The target was a putative molybdopterin converting factor from Heliobacteriaceae.

Target sequence: MSDHQRDNVAPESITVFVKLFATFRVNRFSTGHMAVPLGATVREVLSALAIPEQEVAICMVNGHSKEIDHILSDGDTLSLFPPVGGG

Starting antibody Fv, numbered sequentially along each chain: VH: QVQLVQSGAEVKKPGSSVKVSCKASGGSLRRLIFSWVRQAPGQGLEYLGWILFYFALIKYNEKFKGRVTITADKSTSTAYMELSSLRSEDTAVYYCARMIIPPSGYGDYDIYWGQGTMVTVSS VL: DVVMTQSPLSLPVTLGQPASISCRSSQSLLRPYGITWLYWFQQRPGQSPRRLIYKVSNRDSGVPDRFSGSGSGTDFTLKISRVEAEDVGVYYCMQIYDFRLTFGQGTKLEIK

A model of the two together, with the target as the first chain:
């Protein structure tokens, strides 16, 4: 069926399981399912959660390191890690 | 300015359910959080849960486990809170409060309260 | 879970005199970048809560300058330099942690 069949429904969305580690959990959450638009990138999730891109040390999708421009798929697990502390 | 309009007062019998709506107009949908808070007559404020609206990420106060359901309808910019298995102790004014996740660590959530919805549970 | 404790819970004050309300959290509210999302709300009888102070010490638009907030870490204070009749109501401290709202018990301010 084409997208025209969804007049009064929000654009197609996918569900991503988001995991936040270390300081990213502070004032947010540790894990949660997020409904994001089809074609959404990691950057769009970062923006929604007010996580500055320069603070992301590791971005993993389904256990594999990815860039913040990576396009997410339905059922993905997204794990976000800040830099490891160390003066 | 964002405006926040809640559904009208309701009178319910014990054992039934109530569904309160909260419609936001204006502002960003992608950083929008609706929080639900209630206040029994003469009592303080009690948190029920929140929803990150656009992304349908929901967390509940465990005290209400199984009785509170929060949902969102993006097409109407409306959040809903449903409380089931009502008891007389659930008589309260139910507030939605909207917050916007600030784009920076220096920002503010800009919390704003709806007008409240009186729910009376009596037999 | 963070617990917010206000004192006093009842505050009778003579018109024109100062008032002070304490709010203590069970753990530090200091966040990255030196930010603390600690709020004070006023609730007049029959009304929804009104924001007075955001981020510890910032007055919201339209809030008289006789209201001031201060504190850090676990200890916070709302002060009213000269109480007026319109200040009657219940005052709540609130903090945001993991998008969750946590409230103090409220302080009922009355003119004696």
């Amino acid at each position: 069926m084409s997208d025209h069949q969804r007049d009064n429904v929000a654009p197609e969305s996918i569900t991503v399981f988001v995991k936040l580690f270390a300081t990213f959990r502070v004032n947010r959450f540790s894990t949660g399912h997020m409904a994001v638009p089809l074609g959404a990138t990691v950057r769009e999730v970062l923006s929604a959660l007010a996580i500055p891109e320069q603070e992301v040390a590791i971005c993993m999708v389904n256990g594999h390191s990815k860039e913040i421009d990576h396009i997410l798929s339905d059922g993905d697990t997204l794990s976000l890690f800040p830099p490891v502390g160390g003066g | 300015q964002v405006q926040l309009v809640q559904s009208g007062a309701e009178v319910k019998k014990p054992g039934s359910s109530v569904k309160v709506s909260c419609k936001a107009s204006g502002g960003s949908l992608r950083r929008l959080i609706f929080s639900w808070v209630r206040q029994a007559p003469g009592q303080g404020l009690e948190y029920l849960g929140w929803i990150l609206f656009y992304f349908a990420l929901i967390k509940y106060n465990e005290k209400f486990k199984g009785r509170v359901t929060i949902t969102a309808d993006k097409s109407t910019s409306t959040a809903y809170m449903e409380l089931s298995s009502l008891r007389s102790e659930d008589t309260a004014v139910y507030y939605c409060a909207r917050m916007i996740i600030p784009p920076s660590g220096y920002g503010d959530y800009d919390i704003y309260w709806g007008q409240g919805t009186m729910v009376t549970v009596s037999s | 879970d963070v617990v917010m404790t206000q004192s006093p819970l009842s505050l009778p004050v003579t018109l024109g005199q100062p008032a002070s309300i304490s709010c203590r959290s069970s753990q530090s509210l200091l966040r990255p970048y030196g930010i603390t999302w600690l709020y004070w709300f006023q609730q007049r009888p029959g009304q929804s809560p009104r924001r007075l102070i955001y981020k510890v010490s910032n007055r919201d638009s339209g809030v008289p300058d006789r209201f001031s907030g201060s504190g850090s870490g676990t200890d916070f204070t709302l002060k009213i330099s000269r109480v007026e009749a319109e200040d009657v109501g219940v005052y709540y401290c609130m903090q945001i942690y993991d998008f969750r709202l946590t409230f103090g018990q409220g302080t009922k301010l009355e003119i004696k």

All structures and effects were derived from computed predictions, and none was measured.

## Heavy L52G

The substitution L52G in heavy CDR-H2 was predicted to destabilize binding relative to the starting design, which served as the reference. The leucine had only grazed target M34 and L49, yet with glycine no reliable complex could be modelled. Such light contacts did not explain the loss, although glycine may have loosened the loop. The leucine was retained.

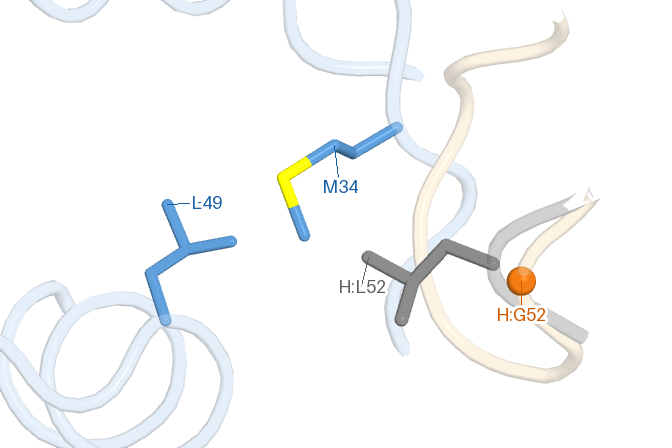
Heavy L52G is overlaid on the reference pose near target M34 and L49, with the old residue gray, the new one orange and target residues blue. Dashes in these pictures mark polar contacts in a single prediction; the description keeps to bonds found in a majority of the models.

## Heavy W50F

Once heavy W50F was introduced, the predicted interaction weakened, and the reference stood. This CDR-H2 tryptophan had rested against F29 in a target loop, whereas the variant could not be placed with confidence. The smaller ring may have filled the space less well.

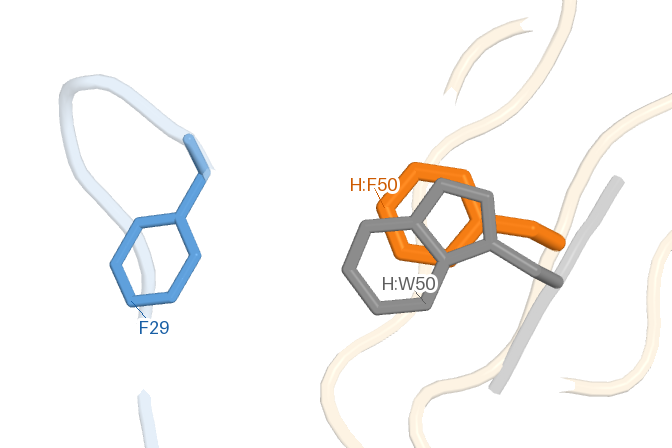
Heavy W50F is shown beside target F29.

## Heavy F55M

In the heavy F55M variant, modelled binding was diminished. The CDR-H2 phenylalanine had lain against target M34, V36 and A48, while its backbone hydrogen-bonded to that of target A35 in a strand. Methionine gave no dependable pose and was not kept. It is hydrophobic too, so the flat, rigid shape of the ring probably mattered.

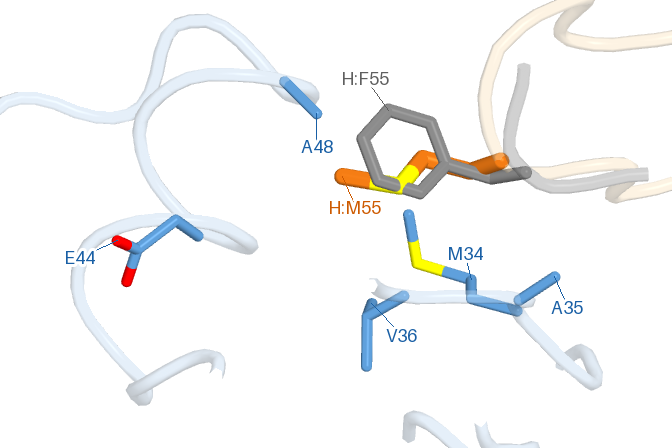
Heavy F55M is shown with target M34, A35, V36, E44 and A48.

## Heavy A56S

With heavy A56S, the antibody was expected to grip the target about as well as before. Alanine and serine both skimmed target H33 and A35, and the added hydroxyl apparently found little to do at this CDR-H2 position. The reference kept alanine.

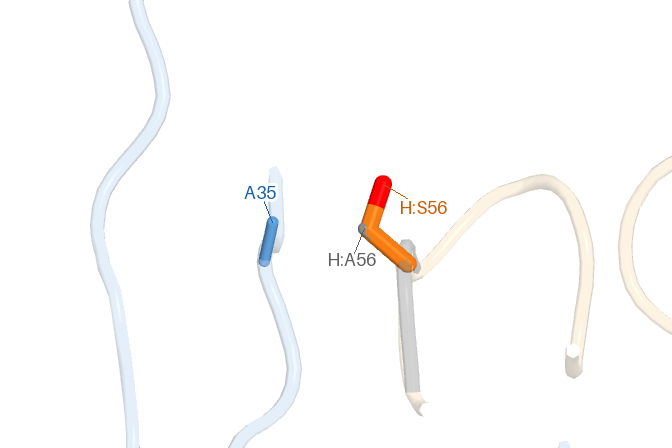
Heavy A56S is shown beside target A35.

## Light W37N

The substitution W37N in light CDR-L1 was predicted to be strongly stabilizing for binding. Tryptophan had pressed against N27 in a target loop, and asparagine hydrogen-bonded to it instead. A compact amide plausibly suited this polar partner better than a bulky indole did.

Contacts also appeared elsewhere: heavy I101 met target L49, heavy G105 made a backbone hydrogen bond to target N27, and light Y33 settled against target T23. Removing bulk may therefore have let the whole antibody sit more closely. This variant became the reference.

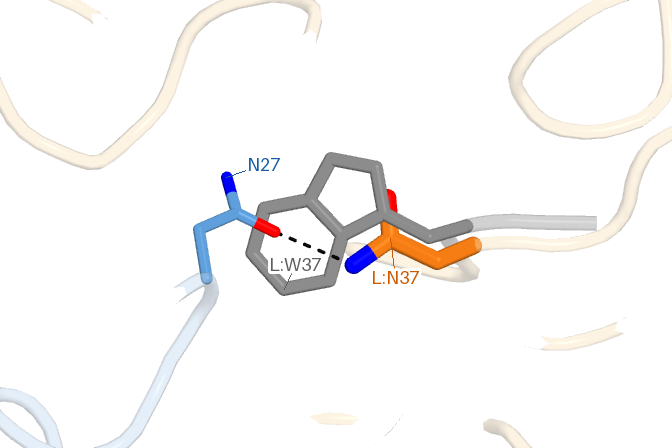
Light W37N is shown with target N27, with the earlier antibody overlaid on the new pose.

## Heavy Y106F

After heavy Y106F was introduced in CDR-H3, the computed interaction weakened. Tyrosine had brushed target T23, V26 and N27, while phenylalanine brushed only N27. The hydroxyl may have suited these partly polar surroundings, but no lost hydrogen bond accounted for the result. Tyrosine stayed.

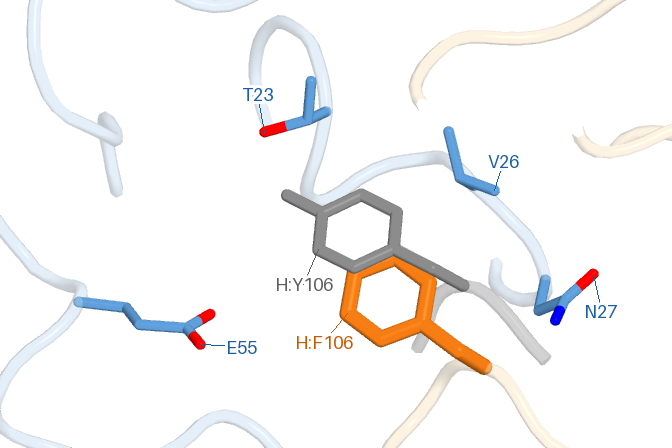
Heavy Y106F is shown with target T23, V26, N27 and E55.

## Heavy F55Y

The heavy F55Y variant showed enhanced binding in the prediction and became the reference. Tyrosine preserved the packing against target M34, V36 and A48 and the backbone bond to A35. It also reached E44 in a target helix, both packing against it and forming a hydrogen bond. The likely advantage was a ring that covered the hydrophobic patch while presenting a hydroxyl to the acid at its edge.

Heavy Y54 gained contact with target P37, as did light D98 with target R28. In exchange, heavy W50 lost its packing with target F29, heavy I101 its packing with target L49, and heavy G105 its bond to target N27.

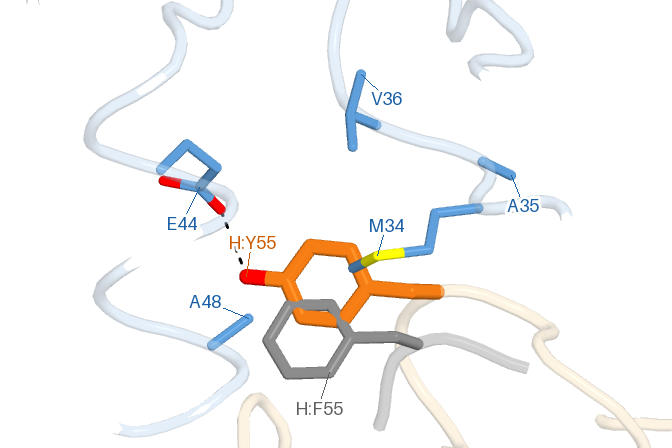
Heavy F55Y is shown with target M34, A35, V36, E44 and A48.

## Heavy L57Y

With heavy L57Y, the modelled grip was far worse, and the substitution was dropped. This CDR-H2 leucine had nestled against target F29, G32 and M34, but tyrosine left the binding arrangement uncertain. Its long, rigid side chain was probably too large for the site.

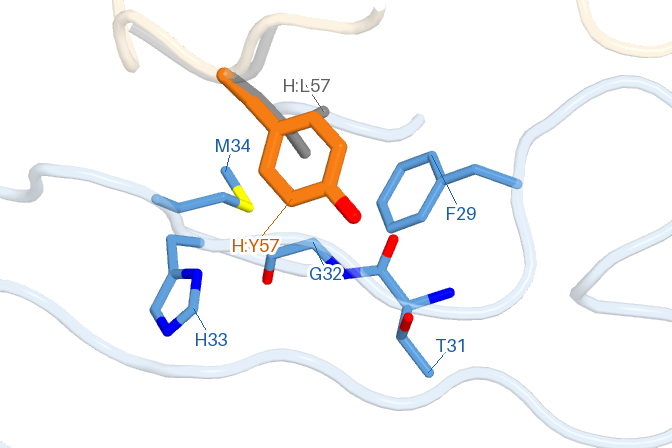
Heavy L57Y is overlaid on the reference pose with target F29, T31, G32, H33 and M34.

## Heavy L57V

The substitution heavy L57V was computed to destabilize binding, though less severely than tyrosine had. Valine still met target F29 and M34 but no longer packed against G32. Heavy W50 regained target F29, while heavy Y54 lost target P37. With a larger and a smaller residue both faring worse, leucine appeared to match the available space, and it was retained.

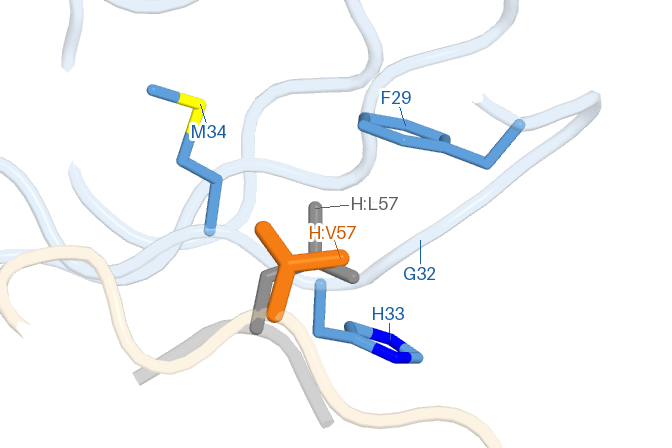
Heavy L57V is shown with target F29, G32, H33 and M34.

## Heavy Y54F

Once heavy Y54F was introduced in CDR-H2, the predicted interaction persisted essentially unaltered. Tyrosine had leaned on target P37, whereas phenylalanine made only glancing contact with target A35 and P37. Neither the hydroxyl nor the closer packing seemed to contribute much. The reference was unchanged.

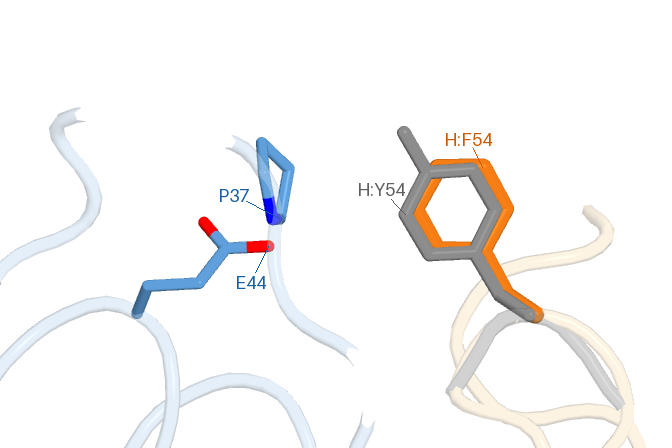
Heavy Y54F is shown with target P37 and E44.

## Heavy Y55V

In the heavy Y55V variant, predicted binding was greatly diminished. Tyrosine had engaged target M34, A35, V36, E44 and A48, and without it no trustworthy complex emerged. A short, branched side chain presumably could neither span the patch nor reach the glutamate. Together with the methionine result, this suggested that hydrophobicity alone was insufficient. Tyrosine was kept.

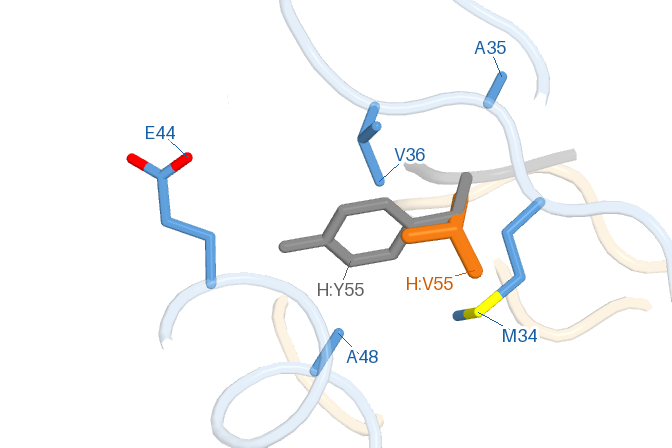
Heavy Y55V is shown with target M34, A35, V36, E44 and A48.

## Heavy G105R

With heavy G105R, the antibody was predicted to grip the target better. The CDR-H3 glycine had scarcely reached target A50, whereas arginine formed a salt bridge with E55 in a target helix. Its length and positive charge probably supplied the gain. This variant became the reference.

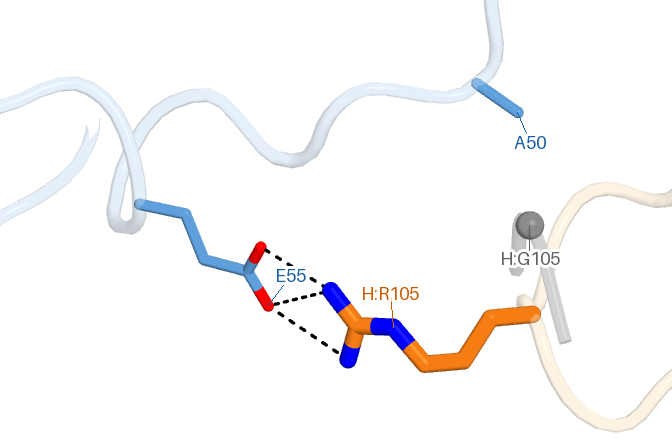
Heavy G105R is shown with target A50 and E55.

## Heavy P103Y

The substitution P103Y in heavy CDR-H3 was destabilizing for modelled binding and was not adopted. Both residues made only marginal contact with target A50, so local packing offered no explanation. Removing proline's backbone constraint may have changed how the antibody sat.

Light Y33 gained packing and a hydrogen bond with target T23, and light N37 regained a bond to target N27 that had lapsed in the reference. However, hydrogen bonds were lost from heavy R31 to target S47, light R31 to target N27, and light D98 to target R28.

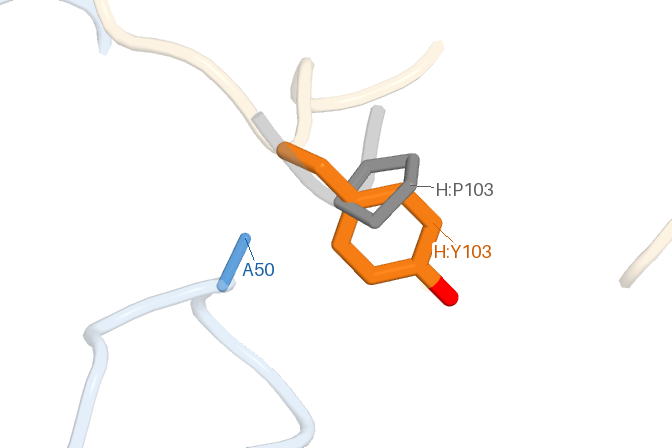
Heavy P103Y is shown beside target A50.

## Heavy L52W

Once heavy L52W was introduced, the computed interaction weakened sharply. Leucine had sat lightly by target M34 and L49, but tryptophan lay against target A57, F81 and P83 in a shifted pose. Heavy R30 lost its salt bridge to target E44, heavy R31 its bond to target S47, and heavy Y54 its packing with target P37. The indole apparently did not fit the original arrangement. Leucine, intermediate in size between glycine and tryptophan, remained.

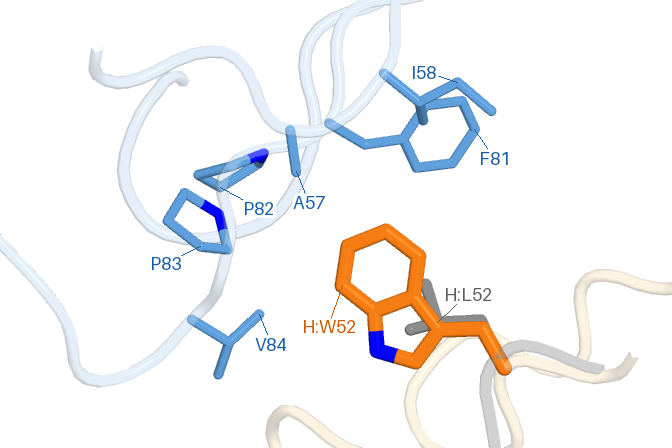
Heavy L52W is shown near target A57, F81 and P83, with the reference overlaid on the new pose.

## Heavy R105N

The heavy R105N variant was expected to show diminished binding. The salt bridge to target E55 gave way to a backbone hydrogen bond to target N27. Heavy P102 and Y109 also gained contacts with target N27, and heavy I101 with target L49, while heavy R31 lost its bond to target S47 and heavy Y54 and Y55 lost packing with target P37 and E44, respectively. The new contacts seemingly could not compensate, supporting the value of a long, charged side chain here. Arginine was retained.

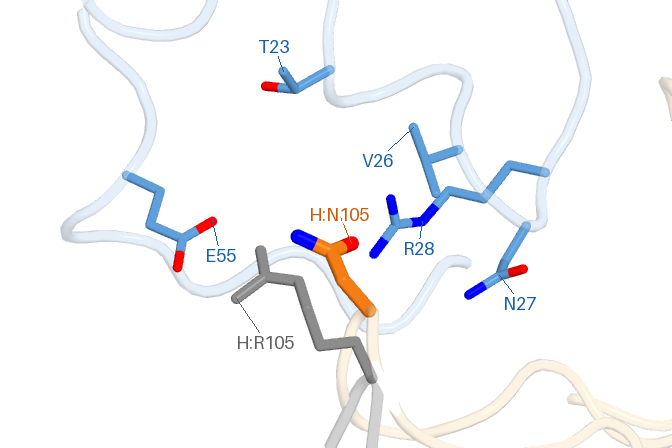
Heavy R105N is shown with target T23, V26, N27, R28 and E55.

## Heavy I101W

With heavy I101W, the predicted grip became much worse, and the reference stood. This CDR-H3 isoleucine had only grazed target A48, L49 and A50. Tryptophan packed against target R28 and L49 and hydrogen-bonded to the backbone of target N27, but the antibody shifted.

Heavy R105 and Y109 gained bonds to target N27, and light P32 met target T23. Meanwhile, heavy R30 lost its salt bridge to target E44, and heavy Y54 and Y55 lost packing with target P37 and V36, respectively. Accommodating the larger residue probably cost more than its new contacts returned.

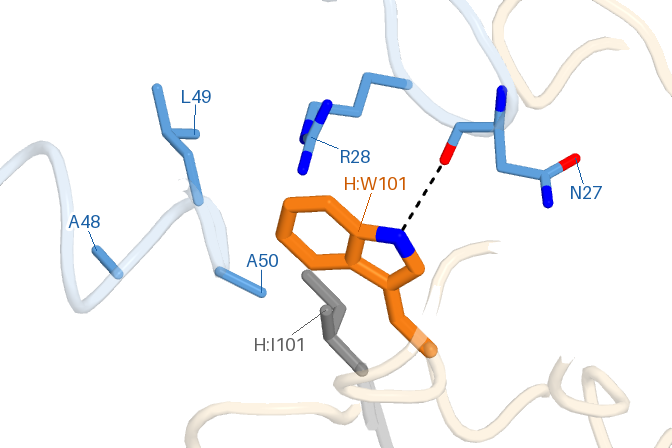
Heavy I101W is shown with target N27, R28, A48, L49 and A50.

## The final design and the target's preferences

The best design carried light W37N, heavy F55Y and heavy G105R. Its interface was modelled with confidence, and its predicted binding was far better than that of the start.

Final sequence: VH: QVQLVQSGAEVKKPGSSVKVSCKASGGSLRRLIFSWVRQAPGQGLEYLGWILFYYALIKYNEKFKGRVTITADKSTSTAYMELSSLRSEDTAVYYCARMIIPPSRYGDYDIYWGQGTMVTVSS VL: DVVMTQSPLSLPVTLGQPASISCRSSQSLLRPYGITNLYWFQQRPGQSPRRLIYKVSNRDSGVPDRFSGSGSGTDFTLKISRVEAEDVGVYYCMQIYDFRLTFGQGTKLEIK

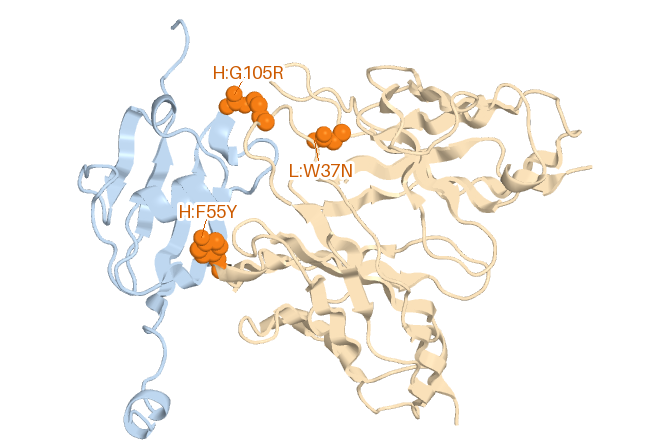
The final complex is shown with the target pale blue, the antibody pale orange and the side chains that differ from the start as orange spheres.

The predictions favored closely fitted hydrophobic contacts from CDR-H2, supported by polar ones. Heavy position 55 did best with an aromatic ring over target M34, V36 and A48 and a hydroxyl reaching E44. Heavy position 57 did best with leucine against target F29 and G32 through M34, and heavy position 105 with a long, positive side chain facing target E55. Heavy R30 paired with target E44, and heavy R31 and K59 bonded to the target backbone at S47 and T31, although these three were never varied.

Light R31, P32, D98 and F99, also unvaried, held the target loop from V26 to R28. Nearby, light position 37 favored a small, polar residue over tryptophan. Its hydrogen bond was absent from the final model, so reduced bulk may have mattered more.

The predictions most strongly disfavored large aromatics at heavy positions 52, 57 and 101, and valine at heavy position 55. They also favored keeping heavy W50, L52, P103 and Y106 over the replacements tried, indicating that a residue with little direct contact was not necessarily free to change.